# Antibody variants against a Bacteroidota HEAT repeat protein

The target is a HEAT repeat domain-containing protein from Bacteroidota, possibly a single domain of it: MSEIKRNDNRFNNIIKDLLSDDNQKILVALKQLRISGKPEAIHPILDVYIKNNDAEIKQEISSLLFDLKLEKAIDELIKAIASKKYSEIKPFLISIFWQSGLDVSNHIDFLIKQAIKNDYLVCLEVLTVIENFDATFNEEEINDLILDLEEAIDEDETEKQNLLLSLKVVLQQLNVEF

The starting antibody Fv, numbered sequentially along each chain, is: VH: QVQLQESGPGLVKPSETLSLTCTVSGFTGVNVAYHWVRQAPGKGLEWLGVILPNGITNYNTPFTSRLTISVDTSKNQFSLKLSSVTAADTAVYYCARGNESIIEHWGQGTLVTVSS VL: EIVLTQSPDFQSVTPKEKVTITCRASQSIFKNFHWYQQKPDQSPKLLIKHAKKLESGIPSRFSGSGSGTDFTLTINSLEAEDAATYYCQQSLKVPLTFGQGTKLEIK

The predicted pose of the binder on its target:
């Protein structure tokens, strides 16, 4: 049997244990995923996170997600944030970017749109992520996002309005090129 | 709904100061700005300047030496003073509210005629 | 200063027709661009902000398009009440500037 097929079987067994009802099997699977994890494990891990109320399991999942170093994990996290399945944990999902240090600057448009259409906590996490961007951005794209924020500021009558204004200021200070 | 009303003399003599007041239904809101715009008879719109609630102003370049815009938040008013007027300053004067970029709510305008 | 040039200056139009008004900026202004309507003896009224966003309460027969230097206001199925002068405005740079205006009259 090729090494590729053997690794696939091992991974599938880890995911089976992760999705079980046995908290000890879940904890062992999480430890194994820290060593040999793939981007494909992210959504199963999140499924456990939303369904299992055990504090130790939630803490182990958080620790694993905040230590993510795989850039391919960004795409899976973006899909999760856009999903209705994980809508109640959007602030947590967005916080993974600043806690792990994954570079999500290429998804600034997606993040701004999440801040505009969701609640205060989502907007706060987006602000925290974007404040530390060090990339160079397209000037017209940033200008368009600033205009989107201005429209949202004008329509918002809640505490979120001040966060949206802070986001606008941060975008105005980003490095841009024509 | 925001309401703005211009008031002041409709006739001003050449070389004197044109003085107008805009009464606003309220100065509340985030990211708001207050504008003066004028329109000479039969002509287009000309932006004069803007004031923020904190008193920061920007004036159109030809008017920097003659124009003063001020705000009194306790009276819900902002004002225009244009010194050394000539017949070329005859226009309908509008006060307005928006942000620094967009002029959303306009007063009904007041005609000021400069004539001896 | 950024100059906005509207075209045409004047147009005589028939009800229910599609009307197109253009505005050209002297340099790129991205989408920092707005349309206003002024009916005879009335104050200007904001129609469209940021090139294409329809202001609340404005009929859906009005639409805007464009970015950069070339912008278009479209009125689908003109109504008699749309007889007015239309102004474009840029907001990229101070001083804020308006186009010279486009007057629409009903035939």

Every structure and every effect described here comes from computer prediction, not from measurement.

## Heavy-chain CDR1 and light-chain CDR3

Heavy-chain N31 only grazes target I153, D154 and K168, so what happens when N31D gives it a negative charge? The mutation is predicted to diminish binding greatly, and the start remains the baseline. The variant has no reliable placement on the target, and with both an acid and a base nearby, the contacts do not settle why.

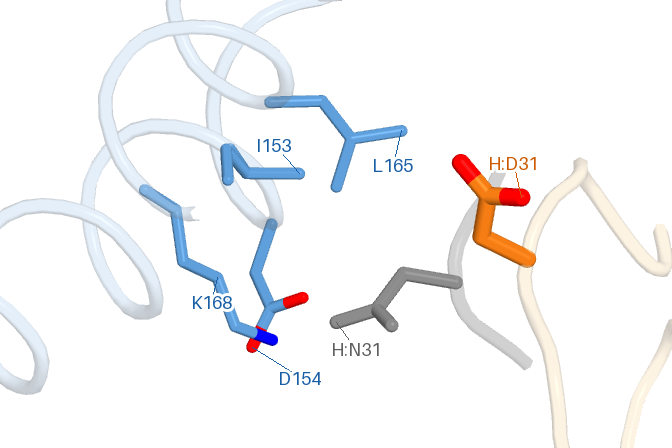
Heavy-chain N31D is laid onto the earlier pose, with the old side chain gray, the new one orange, and target I153, D154, L165 and K168 blue. The close-ups each come from a single predicted structure, whose polar contacts are dashed; some don't hold up in repeat predictions, and the text doesn't count them.

Light-chain L92 makes no steady contact with the target, so does L92Y matter? The variant is predicted to bind better and becomes the baseline. The tyrosine hydrogen-bonds to target E139, probably because its ring carries a hydroxyl across a gap that leucine leaves open.

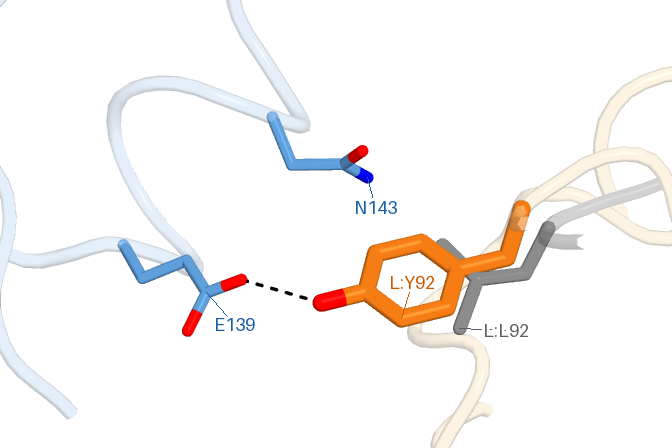
Light-chain L92Y is shown with target E139 and N143.

Can an amide, through light-chain Y92N, take over that hydrogen bond to target E139? Predicted binding is sharply reduced, and no convincing complex emerges. Asparagine can donate hydrogen bonds, but it may be too short here.

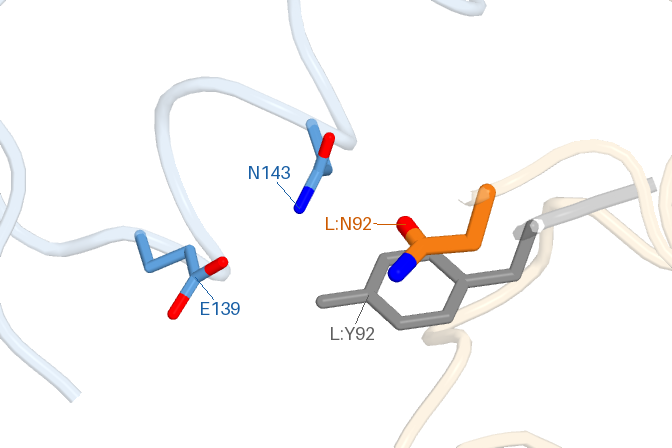
Light-chain Y92N appears beside target E139 and N143.

## Heavy-chain CDR3 and the light-chain face

Heavy-chain S101, in CDR3, lightly brushes target E150. What does the larger ring of S101H do? It is computed to be strongly unfavorable, leaving the antibody's position uncertain. Crowding is a plausible cause.

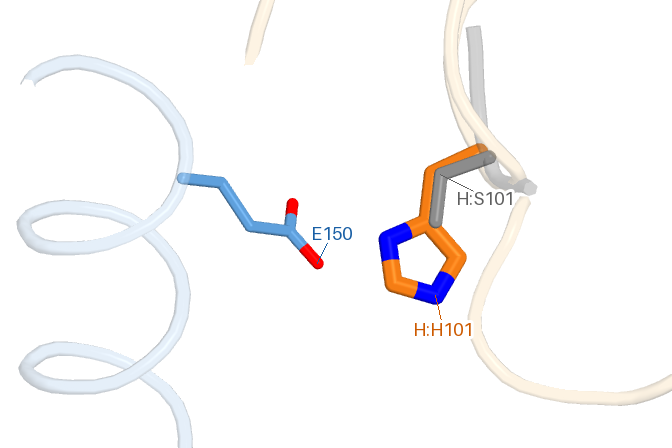
Heavy-chain S101H is shown with target E150.

Light-chain N32, in CDR1, hydrogen-bonds to target N143. Will the hydroxyl of N32S serve as well? This mutation is expected to reduce affinity markedly, with no dependable binding arrangement. Serine may lack the reach of the amide.

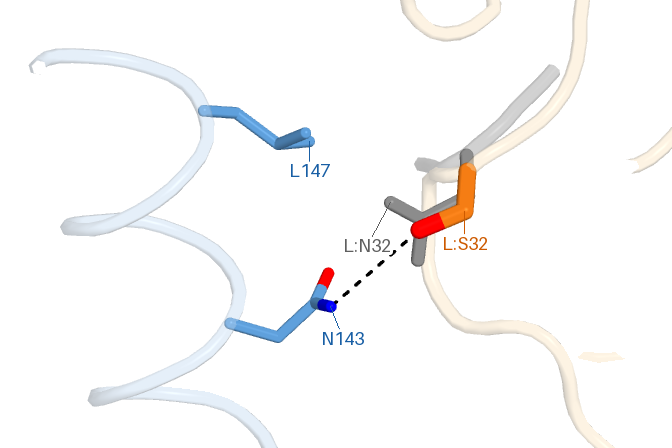
Light-chain N32S appears with target N143 and L147.

Heavy-chain E100, in CDR3, lies close to another acid, target E150. What if E100Q removes its charge? The variant is predicted to bind far worse and cannot be placed with confidence. The neighboring like charge does not explain this, which suggests that the glutamate contributes something else.

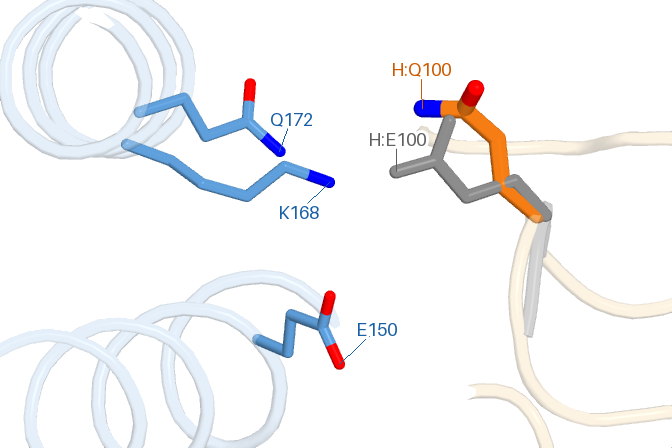
Heavy-chain E100Q is overlaid on the earlier pose near target E150, K168 and Q172.

How does light-chain Y92W fare, exchanging the partner of target E139 for a larger aromatic? It is predicted to diminish binding severely, and the complex becomes uncertain. Tryptophan holds its donor at a different place on a broader ring, so aromatic character alone seems insufficient.

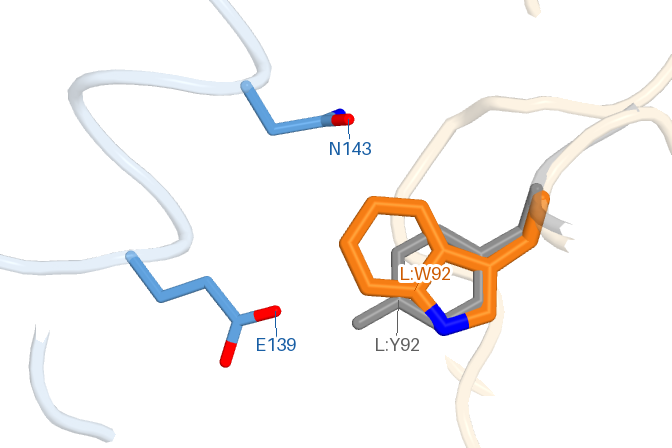
Light-chain Y92W is laid onto the earlier pose beside target E139 and N143.

Light-chain K31, in CDR1, forms a salt bridge with target D144. Is a neutral polar residue, K31N, enough? Predicted binding is greatly reduced, with no trustworthy pose. Asparagine has neither lysine's charge nor its length, and the pairing probably depends on them.

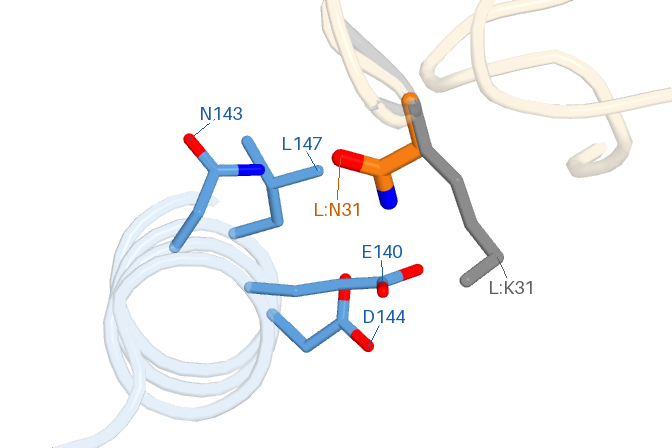
Light-chain K31N is overlaid on the earlier pose with target E140, N143, D144 and L147.

Light-chain K49 belongs to the framework and forms a salt bridge with target D154. What does the same exchange, K49N, do outside the loops? It is computed to be highly unfavorable, and the antibody finds no clear placement. This framework charge appears to be a working part of the interface.

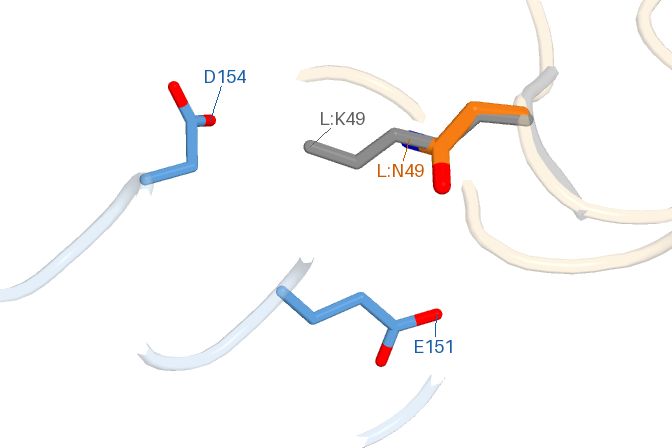
Light-chain K49N is set on the earlier pose near target E151 and D154.

Would a longer amide, light-chain Y92Q, stand in for the tyrosine bonded to target E139? The variant is predicted to bind much worse and yields no reliable complex. Together, the residues tried here suggest that both tyrosine's rigid ring and the hydroxyl at its tip matter.

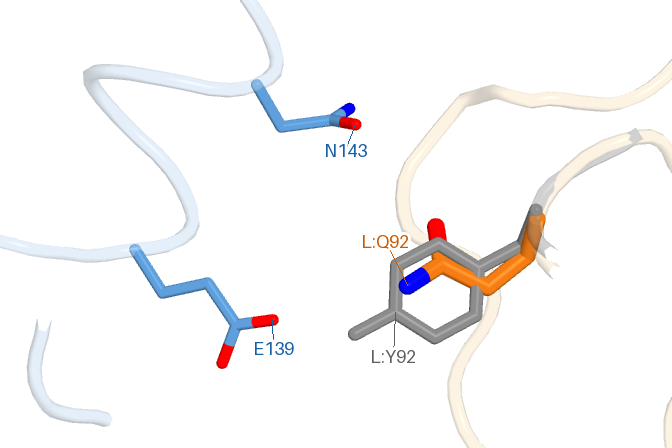
Light-chain Y92Q is superimposed on the earlier pose with target E139 and N143.

What if light-chain N32V replaces the amide bonded to target N143 with a nonpolar side chain? This is expected to reduce affinity steeply, and the pose is left unresolved. Valine's side chain cannot hydrogen-bond, and given the serine result, the site seems to favor an amide's particular geometry.

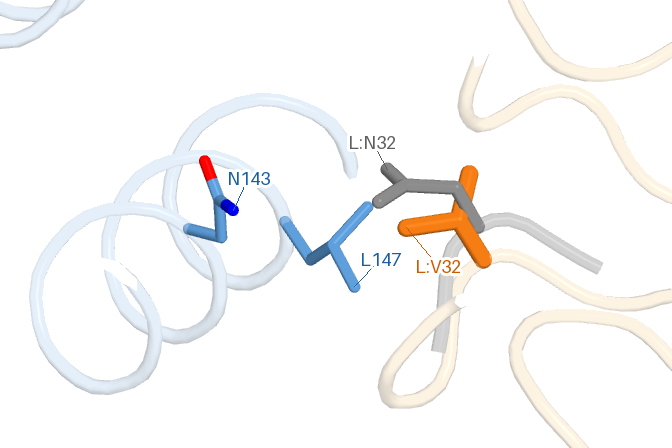
Light-chain N32V is shown with target N143 and L147.

## Around target D154 and K168

In the baseline carrying light-chain Y92, heavy-chain N31 rests against target I153 and L165. How does heavy-chain N31D fare in this setting? Predicted binding is improved, and the mutation joins the baseline. The aspartate lies against target L165 and forms a salt bridge with K168, while light-chain H50 gains a hydrogen bond to target E150.

Only light-chain L92Y separates this trial from the first. The tyrosine may steady the complex enough for the new charges to pair, so a mutation's effect can depend on the other chain.

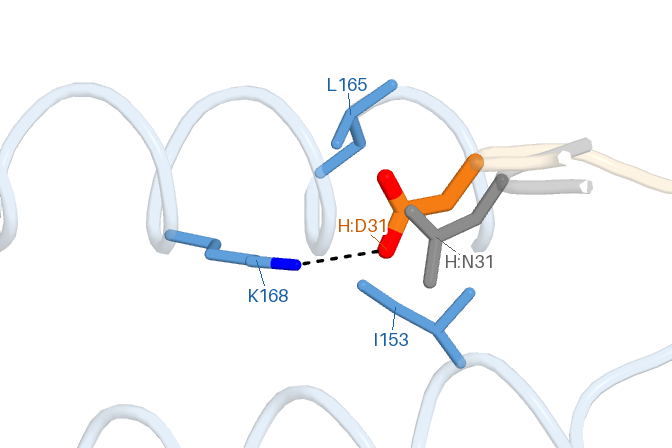
Heavy-chain N31D appears with target I153, L165 and K168.

Heavy-chain E104, in CDR3, sits near the like charge of target D154. What follows from reversing it with E104K? The mutation is predicted to boost binding and is carried forward. The lysine forms a salt bridge with target D154, probably turning a repulsion into an attraction.

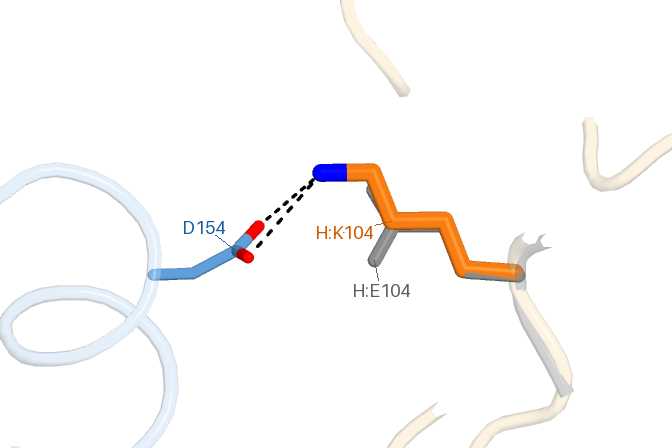
Heavy-chain E104K is shown with target D154.

Heavy-chain D31 now touches target L165 and pairs with K168. Does an aromatic ring, D31Y, suit that spot? It is computed to be very unfavorable. Tyrosine keeps the contact with target L165 but loses the salt bridge, a likely cause. Elsewhere, heavy-chain V30 leaves target Q161 and light-chain K49 loses its bridge to target D154, although light-chain K53 gains one to target E151.

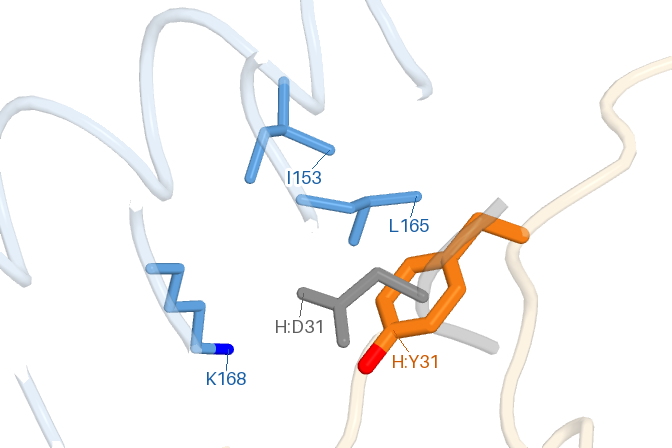
Heavy-chain D31Y appears beside target I153, L165 and K168.

What does charge reversal do at light-chain K49, where K49D replaces another salt-bridge partner of target D154? Predicted binding is drastically reduced, and no credible pose remains. An acid could repel the target's aspartate, but the earlier asparagine result suggests that losing the lysine is costly in itself.

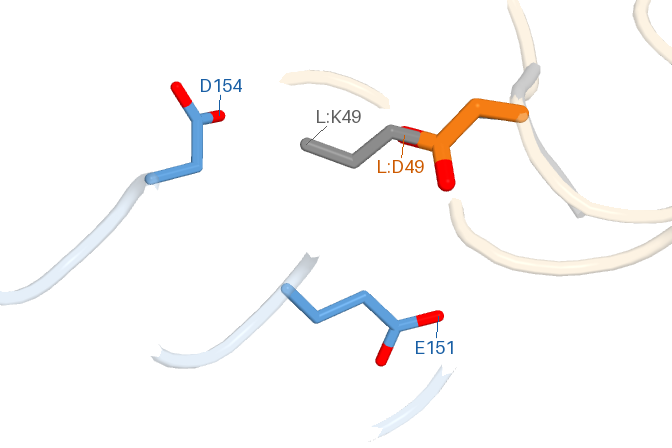
Light-chain K49D is overlaid on the earlier pose with target E151 and D154.

## The CDR1 loops of both chains

Light-chain F30 lies across target E139, E140 and N143. Would the small, polar side chain of F30T suit these polar neighbors? The variant is predicted to bind far worse. Threonine hydrogen-bonds to target N143, but one bond apparently cannot replace the ring's broad packing. Even glutamates offer carbon surface for a ring to cover.

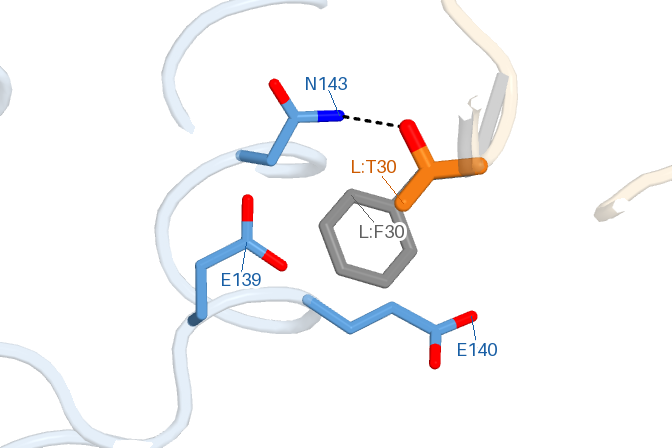
Light-chain F30T is shown with target E139, E140 and N143.

Can heavy-chain D31I trade the aspartate, which meets target L165 and K168, for a branched hydrophobe? It is expected to reduce affinity greatly, so the aspartate stays. Isoleucine nestles against target Q161, N162 and L165, but the salt bridge to K168 is gone.

The wider interface shifts too. Heavy-chain N99 and S101 gain hydrogen bonds to target D154 and E150, respectively, and light-chain K53 switches its salt bridge from target E155 to E151. Heavy-chain V30 loses target Q161, and light-chain K49 loses target D154. As with tyrosine, the lost charge pairs seem to outweigh the gains.

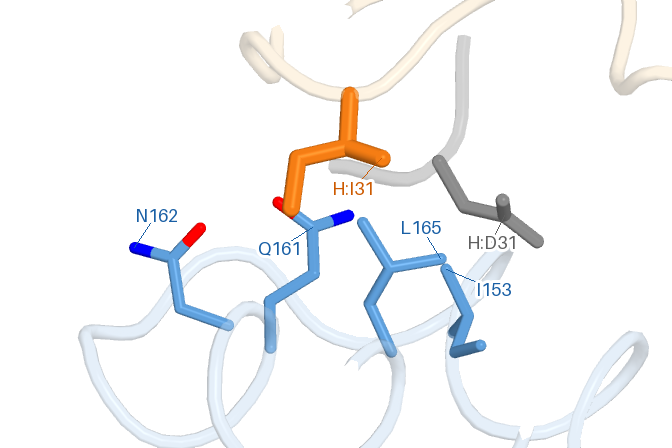
Heavy-chain D31I is shown with the old binder laid onto the new pose, near target I153, Q161, N162 and L165.

## The whole interface

Which design ranks highest? It combines light-chain L92Y with heavy-chain N31D/E104K, has a confidently modelled interface, and is predicted to bind far better than the start.

Its sequence is: VH: QVQLQESGPGLVKPSETLSLTCTVSGFTGVDVAYHWVRQAPGKGLEWLGVILPNGITNYNTPFTSRLTISVDTSKNQFSLKLSSVTAADTAVYYCARGNESIIKHWGQGTLVTVSS VL: EIVLTQSPDFQSVTPKEKVTITCRASQSIFKNFHWYQQKPDQSPKLLIKHAKKLESGIPSRFSGSGSGTDFTLTINSLEAEDAATYYCQQSYKVPLTFGQGTKLEIK

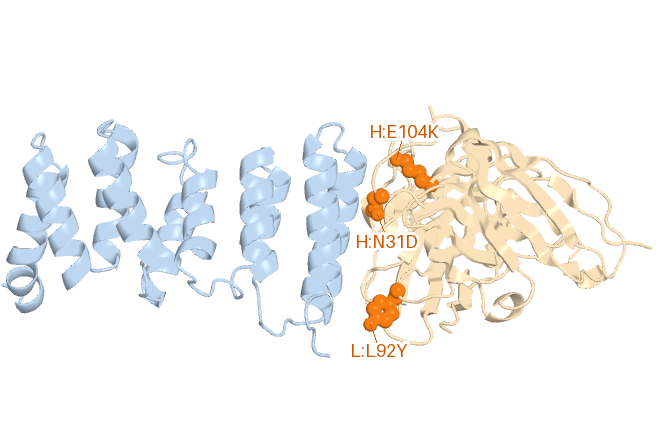
The final complex shows the target in pale blue, the binder in pale orange, and side chains that differ from the start as orange spheres.

What does this target want from a binder? Along its largely acidic helical surface, the predictions favor lysines: light-chain K31 facing target D144, and both light-chain K49 and heavy-chain K104 facing target D154. Target K168 calls for acids instead, namely heavy-chain E100 and, once light-chain Y92 is present, heavy-chain D31. In the final complex, heavy-chain E100 forms a salt bridge with target K168 and a hydrogen bond to Q172, which may explain its value despite nearby target E150.

Around target E139 and N143, the predictions favor a broad ring at light-chain F30, an amide at light-chain N32 and a tyrosine at light-chain position 92. Heavy-chain V30 covers target Q161 and L165, and light-chain H50 and K53 between them engage target E150, E151 and E155, though no trial varies these three positions.

The predictions argue against giving up salt bridges for extra packing, shrinking light-chain F30, putting a bulky residue such as histidine at heavy-chain S101, or treating hydrogen-bonding side chains as interchangeable. They favor weighing all of a charge's neighbors before removing it.